# Reading an antibody interface on a Nif11 domain

A glutamate near the end of a helix stood out on this target, a Nif11 domain-containing protein from Planctomycetaceae, because both chains of the starting antibody Fv met at it. All structures and outcomes described here were computed, and none was measured.

Target sequence: MSNGEAAAQEEMVQALYAFGAEKMRDGASSQQVQAALMEEGVDQETSEMIVSQLSEARDSQQKEAAQKNMMFGALWCIGGMERG

Starting Fv: VH: EVQLQESGPSLVKPSQTLSLTCSVTGDSSYIGRESWIRKFPGNKLEYMGYIRFFGNTNYHPSLKSRISITRDTSKNQYYLQLNSVTTEDTATYYCARSISEYWGQGTSVTVSS VL: DIVLTQSPATLSVTPGDSVSLSCRASQSVNVLLHWYQQKSHESPRLLIKYADLRDSGIPSRFSGSGSGTDFTLSINSVETEDFGMYFCQQSSNGIATFGGGTKLEIK

Predicted complex (target, then binder):
């Protein structure tokens, strides 16, 4: 694989992830994002992988926000109002 | 903003090759389908085929023996060749991008002796 | 080859009416079903993509539903600018096909 081919392939992969992320931000479901990727020529296995990775990234952002809220709650509990 | 414009002859004789160009301006970097679609008299649409970023193509089965879609990324152009045309190929030809989110104005092509 | 059958062929309505247009596929297309509007002497305009996702700038009176083989485009309170042809398109097996269209016309 030449350097030009490797650079073009990397650019396409980045564009595919950006495409999928944009669709998720527009409100598309995981099924719709997978369908969109497959319509653009991405095989099913790769499309599922990209959707899985994008969903994980979104969930990590949501998990981080939830962890911050739990941390605030835990601080209040540790301050003497703990429950089992 | 992405814009697509078809160009080529408006009249072609039977048995000759129809050649059209789609010029793309605006955002030049795109990974979706670059497609040719035609509308026959009577308002019937046919998706002729497409080309993707790495040059792979897919064509309507009824056209597969006589269609070719190619691309020149340095010019932001892609091309339709339809060999051995007949009067049944008389149509308005459109280039379109993505799941057809962007369409050209269309170019009317008549095949007549 | 996936055949898309649109019904009815023609809908005659008064502005303000709500209508539903049907598209039936000969085999499952999952959610890869898209709706276009085409007015006289214009290029087609994408309305709904992937069965139910409105394209940018499309008024909320347009909505889509369905998956698999049965799909519907709904227009709540038709406006005078909505008259024209409506096409469904599938893209599930590499080469798209279009339905025969539904003409929405003034009664």
């Amino acid at each position: 694989m030449s350097n030009g081919e490797a650079a073009a392939q990397e650019e396409m992969v980045q564009a595919l992830y950006a495409f999928g992320a944009e669709k998720m931000r527009d409100g598309a479901s995981s099924q719709q994002v997978q369908a969109a990727l497959m319509e653009e020529g991405v095989d099913q296995e790769t499309s599922e992988m990209i959707v899985s990775q994008l969903s994980e990234a979104r969930d990590s952002q949501q998990k981080e926000a939830a962890q911050k809220n739990m941390m605030f709650g835990a601080l209040w509990c540790i301050g003497g109002m703990e429950r089992g | 903003e992405v814009q697509l414009q078809e160009s080529g002859p408006s009249l072609v004789k039977p048995s000759q090759t129809l050649s059209l160009t789609c010029s793309v301006t605006g955002d030049s970097s795109y990974i979706g389908r670059e497609s040719w679609i035609r509308k026959f008299p009577g308002n019937k649409l046919e998706y002729m085929g497409y080309i993707r970023f790495f040059g792979n193509t897919n064509y309507h089965p009824s056209l597969k023996s006589r269609i070719s879609i190619t691309r020149d990324t340095s010019k932001n152009q892609y091309y339709l060749q339809l060999n051995s045309v007949t009067t049944e190929d008389t149509a308005t030809y459109y280039c379109a991008r993505s799941i057809s989110e962007y369409w050209g104005q269309g170019t009317s092509v008549t095949v007549s002796s | 080859d996936i055949v898309l059958t649109q019904s009815p062929a023609t809908l005659s309505v008064t502005p303000g009416d709500s209508v539903s247009l049907s598209c039936r596929a000969s085999q499952s297309v999952n959610v890869l079903l898209h709706w276009y509007q085409q007015k006289s002497h214009e290029s087609p305009r994408l309305l709904i993509k992937y069965a139910d996702l409105r394209d940018s700038g499309i008024p909320s009176r347009f909505s889509g539903s369905g998956s698999g083989t049965d799909f519907t485009l709904s227009i709540n309170s038709v406006e005078t600018e909505d008259f024209g042809m409506y096409f469904c398109q599938q893209s599930s097996n590499g080469i798209a096909t279009f339905g025969g269209g539904t003409k929405l016309e003034i009664k």

Numbering runs sequentially along each chain. Antibody residues carry a heavy-chain or light-chain label, and unlabelled residues belong to the target.

That glutamate was E39, followed by E40. The heavy chain covered this pair and a nonpolar patch at M12, A15 and L16, while the light chain lay along A28 to E39. Each candidate was built on the best design so far, the current lead, and compared with it.

## Candidate 1

Heavy-chain Y30P replaced a CDR-H1 tyrosine with no steady contact, and heavy-chain F54L replaced a CDR-H2 phenylalanine resting on M12. The pair was predicted to improve binding greatly, and both changes entered the current lead.

The proline packed on M12 and A15, the leucine made no lasting contact, and heavy-chain I31 and F53 reached E40. Proline may have stiffened the loop against the nonpolar patch, though neither change was tested alone.

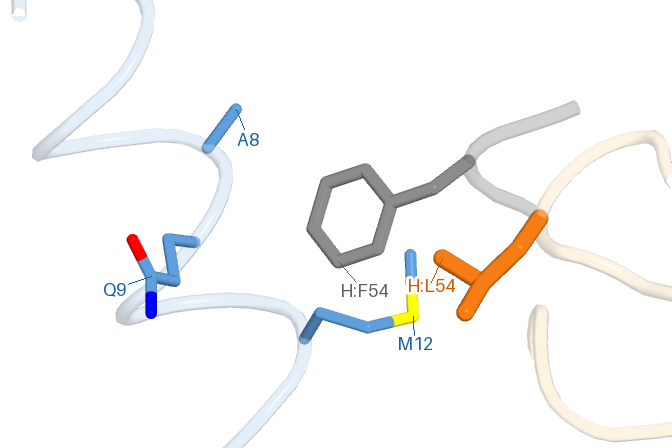
Heavy-chain F54L near target A8, Q9 and M12, with the old side chain gray, the new one orange and target residues blue. Only one of the repeated predictions is pictured each time, with dashes for its possible hydrogen bonds; some don't hold up in repeat predictions, and the text doesn't count them.

## Candidate 2

Heavy-chain P30S removed that proline, heavy-chain G32Y replaced a glycine whose backbone hydrogen-bonded to E40, and light-chain Y50F altered a CDR-L2 ring lying on Q32 and A36. The result was inferior by the score.

The phenylalanine kept its contacts, but the serine made none and the new tyrosine only grazed E22. Heavy-chain R52 also lost its bond to the E39 backbone, suggesting a looser heavy-chain fit.

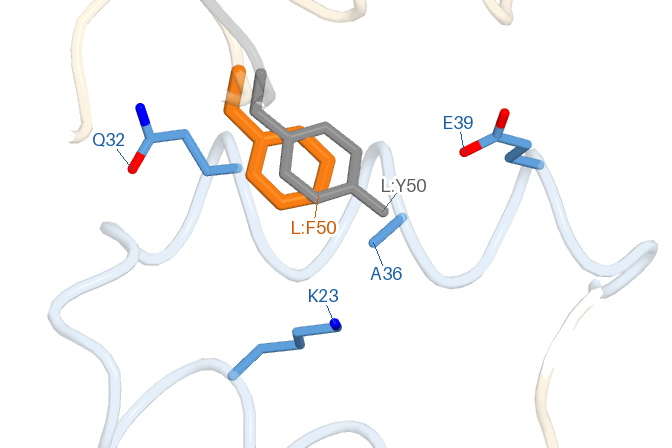
Light-chain Y50F with target K23, Q32, A36 and E39.

## Candidate 3

Heavy-chain I99K put lysine at a CDR-H3 position that packed on E39. Light-chain Y50Q removed the ring over Q32 and A36. Predicted binding was severely impaired.

The complex could not be modelled with confidence, so contacts offered no explanation. Lysine might seem a natural partner for glutamate, but both changes traded packing surface for flexible polar groups.

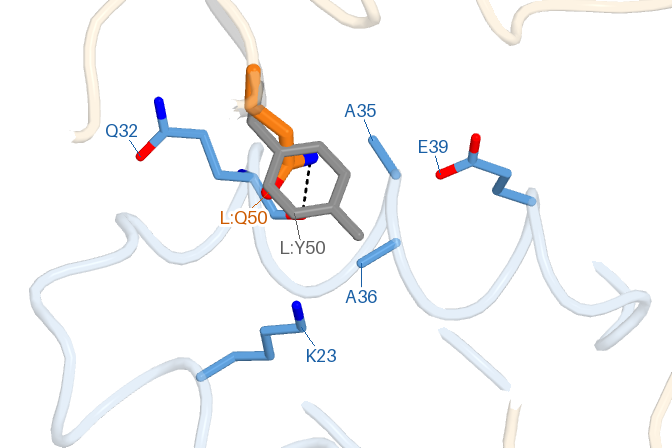
Light-chain Y50Q with target K23, Q32, A35, A36 and E39.

## Candidate 4

Light-chain L32F enlarged a CDR-L1 residue touching A35. Light-chain K49P replaced a framework lysine that formed a salt bridge with D26 while sitting near the like-charged K23. By the score, this candidate was far inferior.

No reliable binding mode emerged. The ring may have crowded the helix, or proline may have distorted the strand leading into CDR-L2.

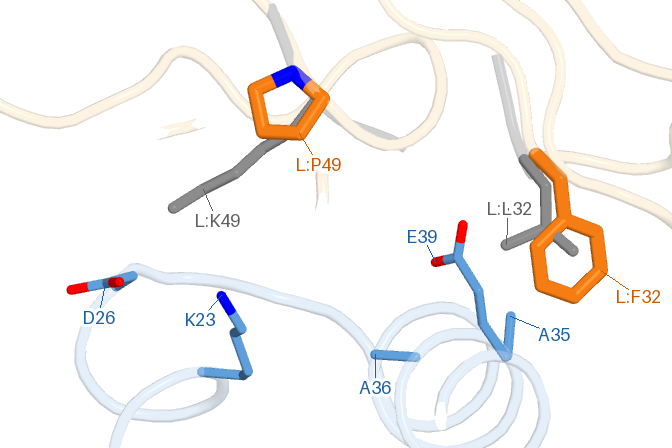
Light-chain L32F and K49P, laid onto the earlier design's pose, near target K23, D26, A35, A36 and E39.

## Candidate 5

Heavy-chain G32N replaced the glycine bonded to E40, and heavy-chain R33D reversed the charge of an arginine salt-bridged to E39. Together they were predicted to impair binding.

The asparagine found no stable partner, and the aspartate sat close to E40. Exchanging attraction for repulsion beside two glutamates was a likely cost.

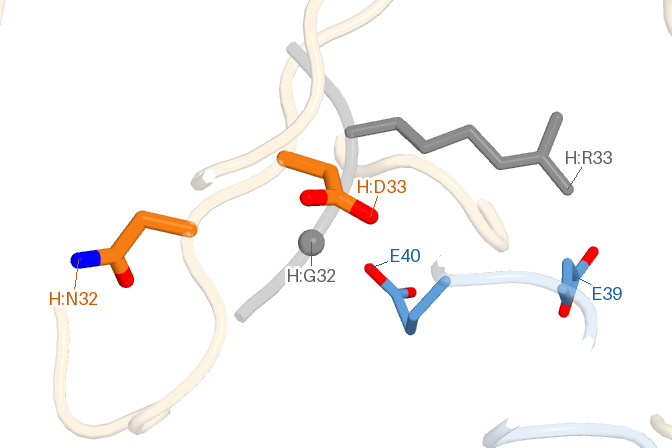
Heavy-chain R33D and G32N beside target E39 and E40.

## Candidate 6

Two side chains were shortened: heavy-chain I31V, which covered A15, L16, F19 and E40, and light-chain L32V, which touched A35. The score was essentially unchanged, and the current lead stayed.

The heavy-chain valine kept the same partners, while the light-chain valine packed on E39 instead. Both sites apparently tolerated a smaller aliphatic group.

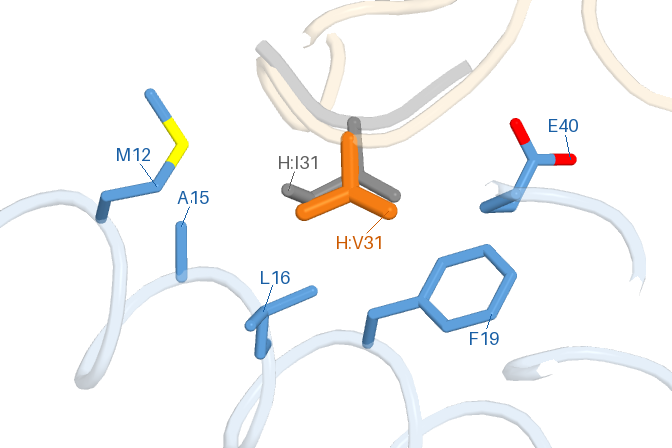
Heavy-chain I31V with target M12, A15, L16, F19 and E40.

## Candidate 7

Heavy-chain I31V returned over the nonpolar patch, joined by heavy-chain R33H at the E39 salt bridge and light-chain L53V, where leucine lay on D26, G27 and A28. This combination proved inferior by the score.

Both valines preserved their contacts. Histidine hydrogen-bonded to both glutamates but, being mostly uncharged, made no salt bridge, which may have mattered more. Heavy-chain E101 and light-chain D55 also came near the like-charged D26.

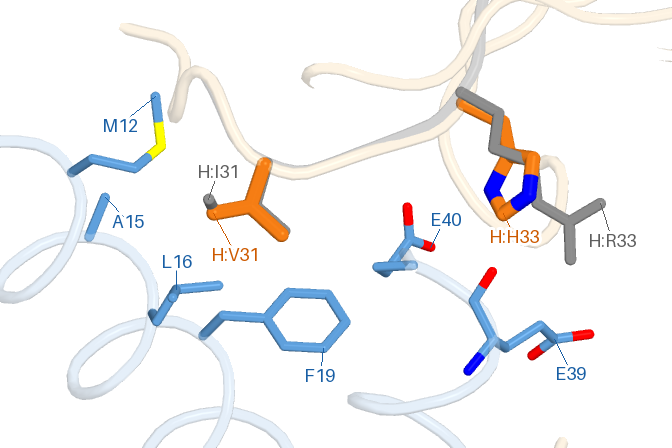
Heavy-chain I31V and R33H with target A15, L16, F19, E39 and E40.

## Candidate 8

Heavy-chain R52K replaced a CDR-H2 arginine that bonded to the backbone of E39 and E40 and packed on E40 and G41. Light-chain Y50F again altered the ring on Q32 and A36. The prediction was for impaired binding.

The ring held its place and added A35, but the lysine hardly reached the target. Charge alone seemed insufficient here, since arginine's flat guanidinium group can donate hydrogen bonds across a wider span.

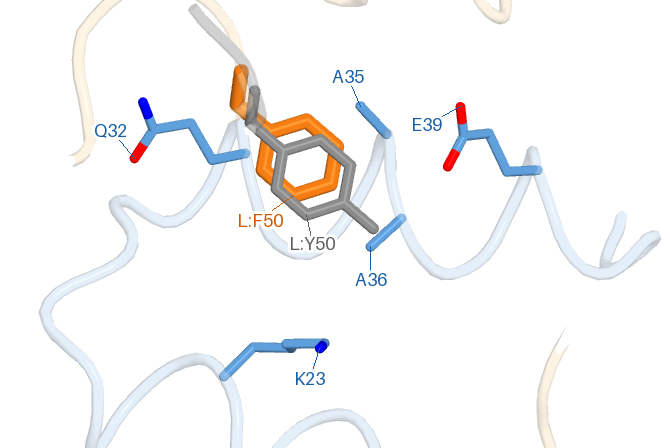
Light-chain Y50F with target K23, Q32, A35, A36 and E39.

## Candidate 9

Heavy-chain I31W enlarged the residue on the nonpolar patch, heavy-chain R33M removed the charge facing E39, and heavy-chain E101Q neutralized the CDR-H3 partner of K23. The candidate was inferior to the current lead by the score.

Tryptophan touched A15 and F19 but missed L16 and E40. Methionine still packed on E39, and glutamine had no steady contact. The lost salt bridges and reduced packing could each have contributed.

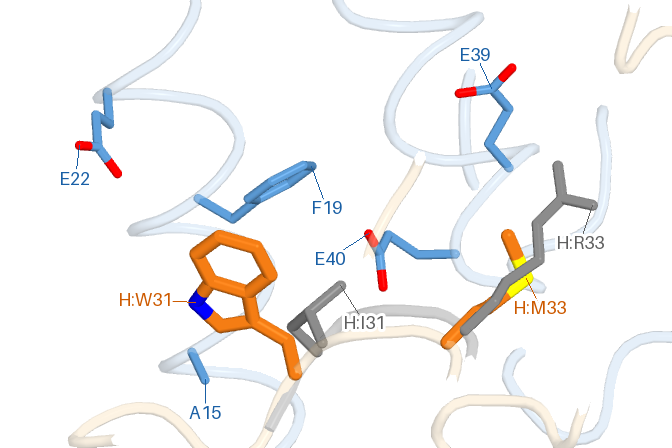
Heavy-chain I31W and R33M near target A15, F19, E22, E39 and E40, with the old binder laid onto the new pose.

## Candidate 10

Heavy-chain I99A trimmed the side chain against E39, and light-chain V31I extended a CDR-L1 residue on Q32. These changes were predicted to improve binding and were carried forward.

The alanine only brushed E40, while the isoleucine covered Q31 and Q32. Heavy-chain R33 gained a salt bridge to E40 and light-chain Y50 reached A35, although light-chain N30 lost its bond to Q31. Less bulk near the glutamates may have let the antibody settle closer.

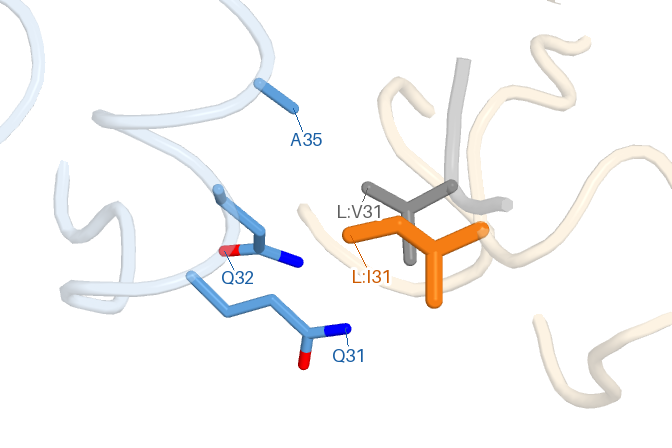
Light-chain V31I with target Q31, Q32 and A35.

## Candidate 11

Heavy-chain S29M replaced a serine just grazing A15, and heavy-chain R52E reversed the charge beside E39, E40 and G41. Light-chain Y50F came from a tyrosine that now also hydrogen-bonded to E39. By the score, the outcome was inferior.

Methionine packed on A18 and F19, but the new glutamate scarcely met the target. The tyrosine's bond to E39 and both salt bridges of heavy-chain R33 disappeared. Added nonpolar contact apparently could not repay those losses.

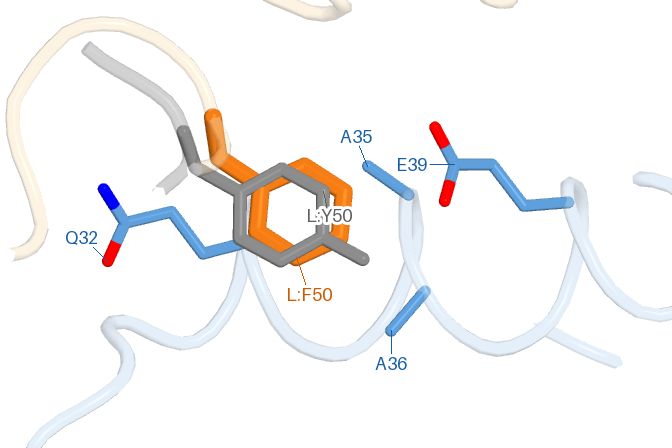
Light-chain Y50F with target Q32, A35, A36 and E39.

## Candidate 12

Three CDR-H1 residues changed: heavy-chain S29N at the edge of A15, heavy-chain I31V on the nonpolar patch, and heavy-chain G32L, where glycine now barely met E40. Predicted binding stayed about level, and none was kept.

The leucine took over A15, L16, F19 and E40, leaving the valine and asparagine without steady contacts. One hydrophobic residue had seemingly just substituted for another.

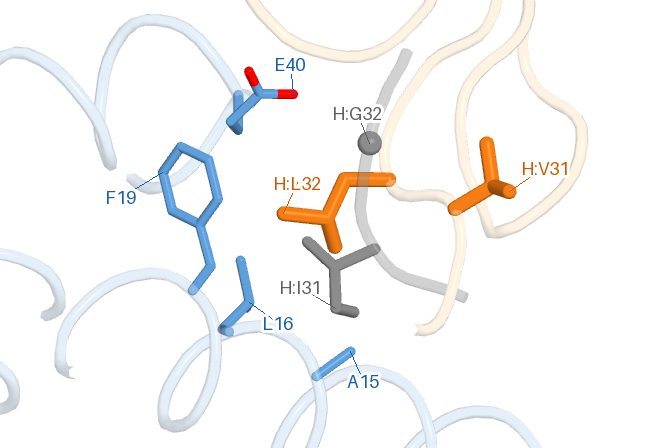
Heavy-chain G32L and I31V near target A15, L16, F19 and E40, with the old binder laid onto the new pose.

## Candidate 13

Heavy-chain R52W replaced the arginine bonded to the E39 backbone, and light-chain L53S replaced the leucine on G27, A28 and Q32. The pair was predicted to impair binding sharply.

Tryptophan only skimmed E40. Serine hydrogen-bonded to Q32 but gave up the packing, and heavy-chain R33 lost its salt bridge to E39. Both chains had probably surrendered a useful hold.

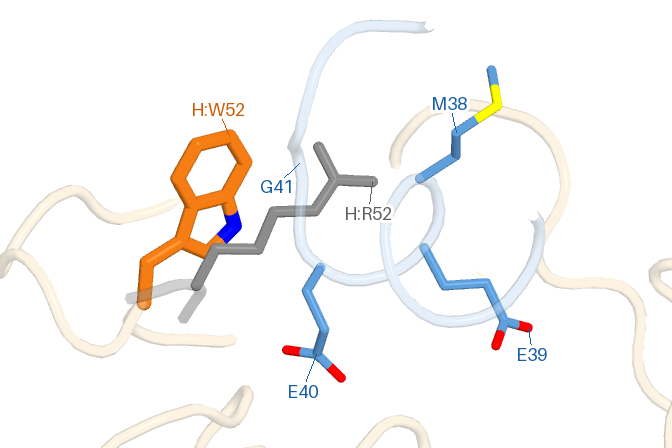
Heavy-chain R52W with target M38, E39, E40 and G41.

## Candidate 14

Heavy-chain S29N was tried again near A15, with light-chain S91G removing a CDR-L3 hydroxyl bonded to E39. The score hardly moved, so the current lead remained.

Asparagine bonded to the A15 backbone, and glycine barely contacted E39. Light-chain L32 packed on A35 and E39, while heavy-chain R33 lost its E40 salt bridge. Gains and losses appeared to cancel.

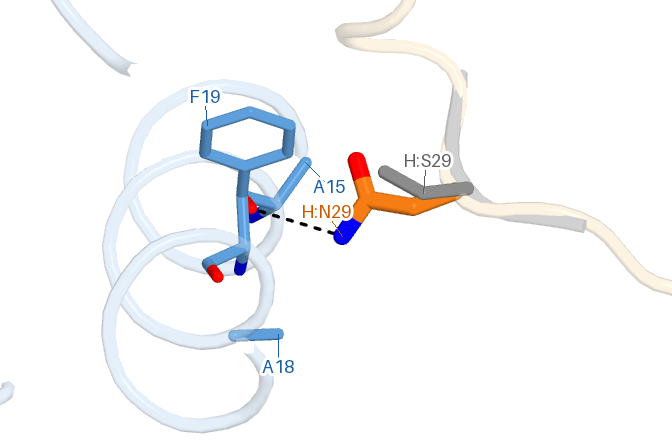
Heavy-chain S29N with target A15, A18 and F19.

## Candidate 15

Light-chain L53W enlarged the residue on G27, A28 and Q32, and light-chain S91L replaced the serine bonded to E39. This candidate was inferior by the score.

Tryptophan added K23 and D26 to its contacts, including a bond to the D26 backbone. However, leucine offered E39 only packing, and heavy-chain R33 lost its E40 salt bridge. Nonpolar bulk against a carboxylate may have outweighed the wider coverage.

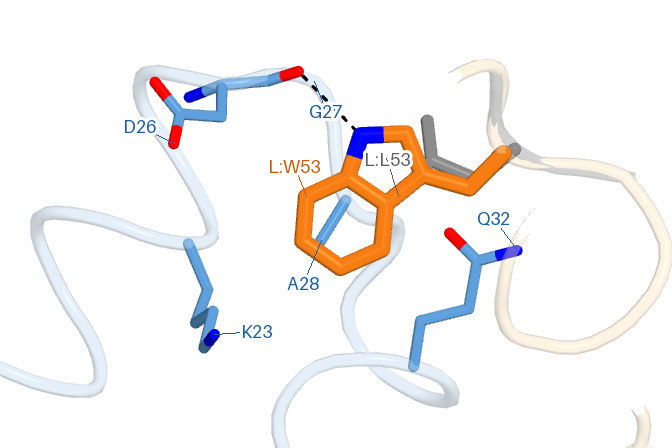
Light-chain L53W near target K23, D26, G27, A28 and Q32, with the old binder laid onto the new pose.

## Candidate 16

Light-chain Y50M replaced the ring spanning Q32, A35, A36 and E39, and light-chain S91H replaced another hydrogen-bonding partner of E39. A large impairment of binding was predicted.

Methionine retained only Q32, and histidine made little contact with E39. Stripping that glutamate of both bonds while uncovering the helix probably explained the drop.

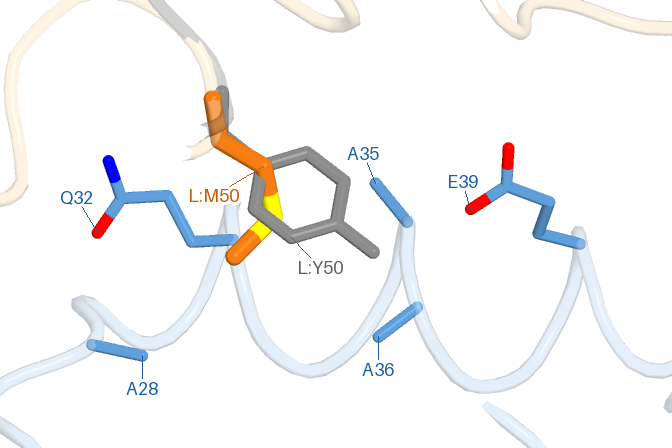
Light-chain Y50M with target A28, Q32, A35, A36 and E39.

## Candidate 17

Heavy-chain G32L replaced the glycine grazing E40, light-chain L32V shortened a leucine loosely touching A35 and E39, and light-chain S91G removed the serine's bond to E39. The trio was superior by the score and became the current lead.

The new leucine packed on E40 and took A15, L16 and F19 from heavy-chain I31. Valine packed on E39, which glycine hardly touched. Heavy-chain R52 bonded to the E40 backbone, and heavy-chain F53 and L54 reached E11 and A8. Each change had appeared earlier in a candidate with a level outcome, so the gain may have depended on their combination.

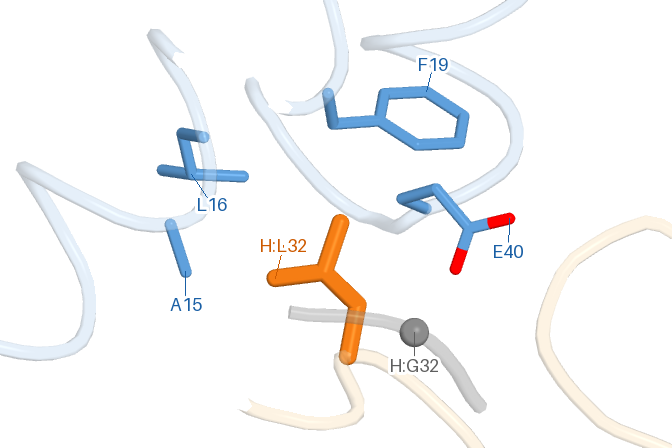
Heavy-chain G32L near target A15, L16, F19 and E40, with the old binder laid onto the new pose.

## What the predictions favored

Candidate 17 was the overall best, far superior to the start by the score and with a confidently modelled interface. It carried heavy-chain Y30P, G32L, F54L and I99A, and light-chain V31I, L32V and S91G.

Final Fv: VH: EVQLQESGPSLVKPSQTLSLTCSVTGDSSPILRESWIRKFPGNKLEYMGYIRFLGNTNYHPSLKSRISITRDTSKNQYYLQLNSVTTEDTATYYCARSASEYWGQGTSVTVSS VL: DIVLTQSPATLSVTPGDSVSLSCRASQSVNIVLHWYQQKSHESPRLLIKYADLRDSGIPSRFSGSGSGTDFTLSINSVETEDFGMYFCQQGSNGIATFGGGTKLEIK

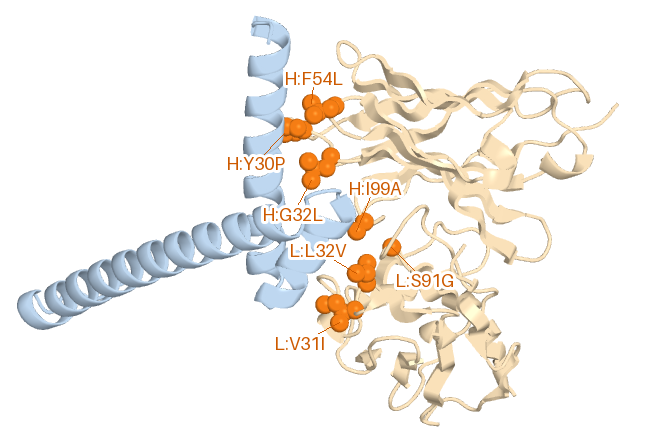
The final complex, with the target pale blue, the antibody pale orange and side chains that differ from the start as orange spheres.

Because changes always came in groups, these preferences remained inferences. At E39 and E40, the predictions favored arginines at heavy-chain 33 and 52, hydrogen bonds from light-chain H34 and Y50, and small neighbours at heavy-chain 99 and light-chain 32 and 91.

On the patch at A15, L16 and F19, they favored one medium aliphatic side chain from heavy-chain 31 or 32, beside heavy-chain P30, with heavy-chain F53 and L54 covering M12. From G27 to A36, they favored the ring of light-chain Y50 flanked by light-chain I31 and L53. Salt bridges from heavy-chain E101 to K23 and light-chain K49 to D26 completed the interface.

The changes to avoid, by these predictions, were replacing either arginine, bringing acidic groups or extra bulk against the two glutamates, and giving up the ring of light-chain Y50.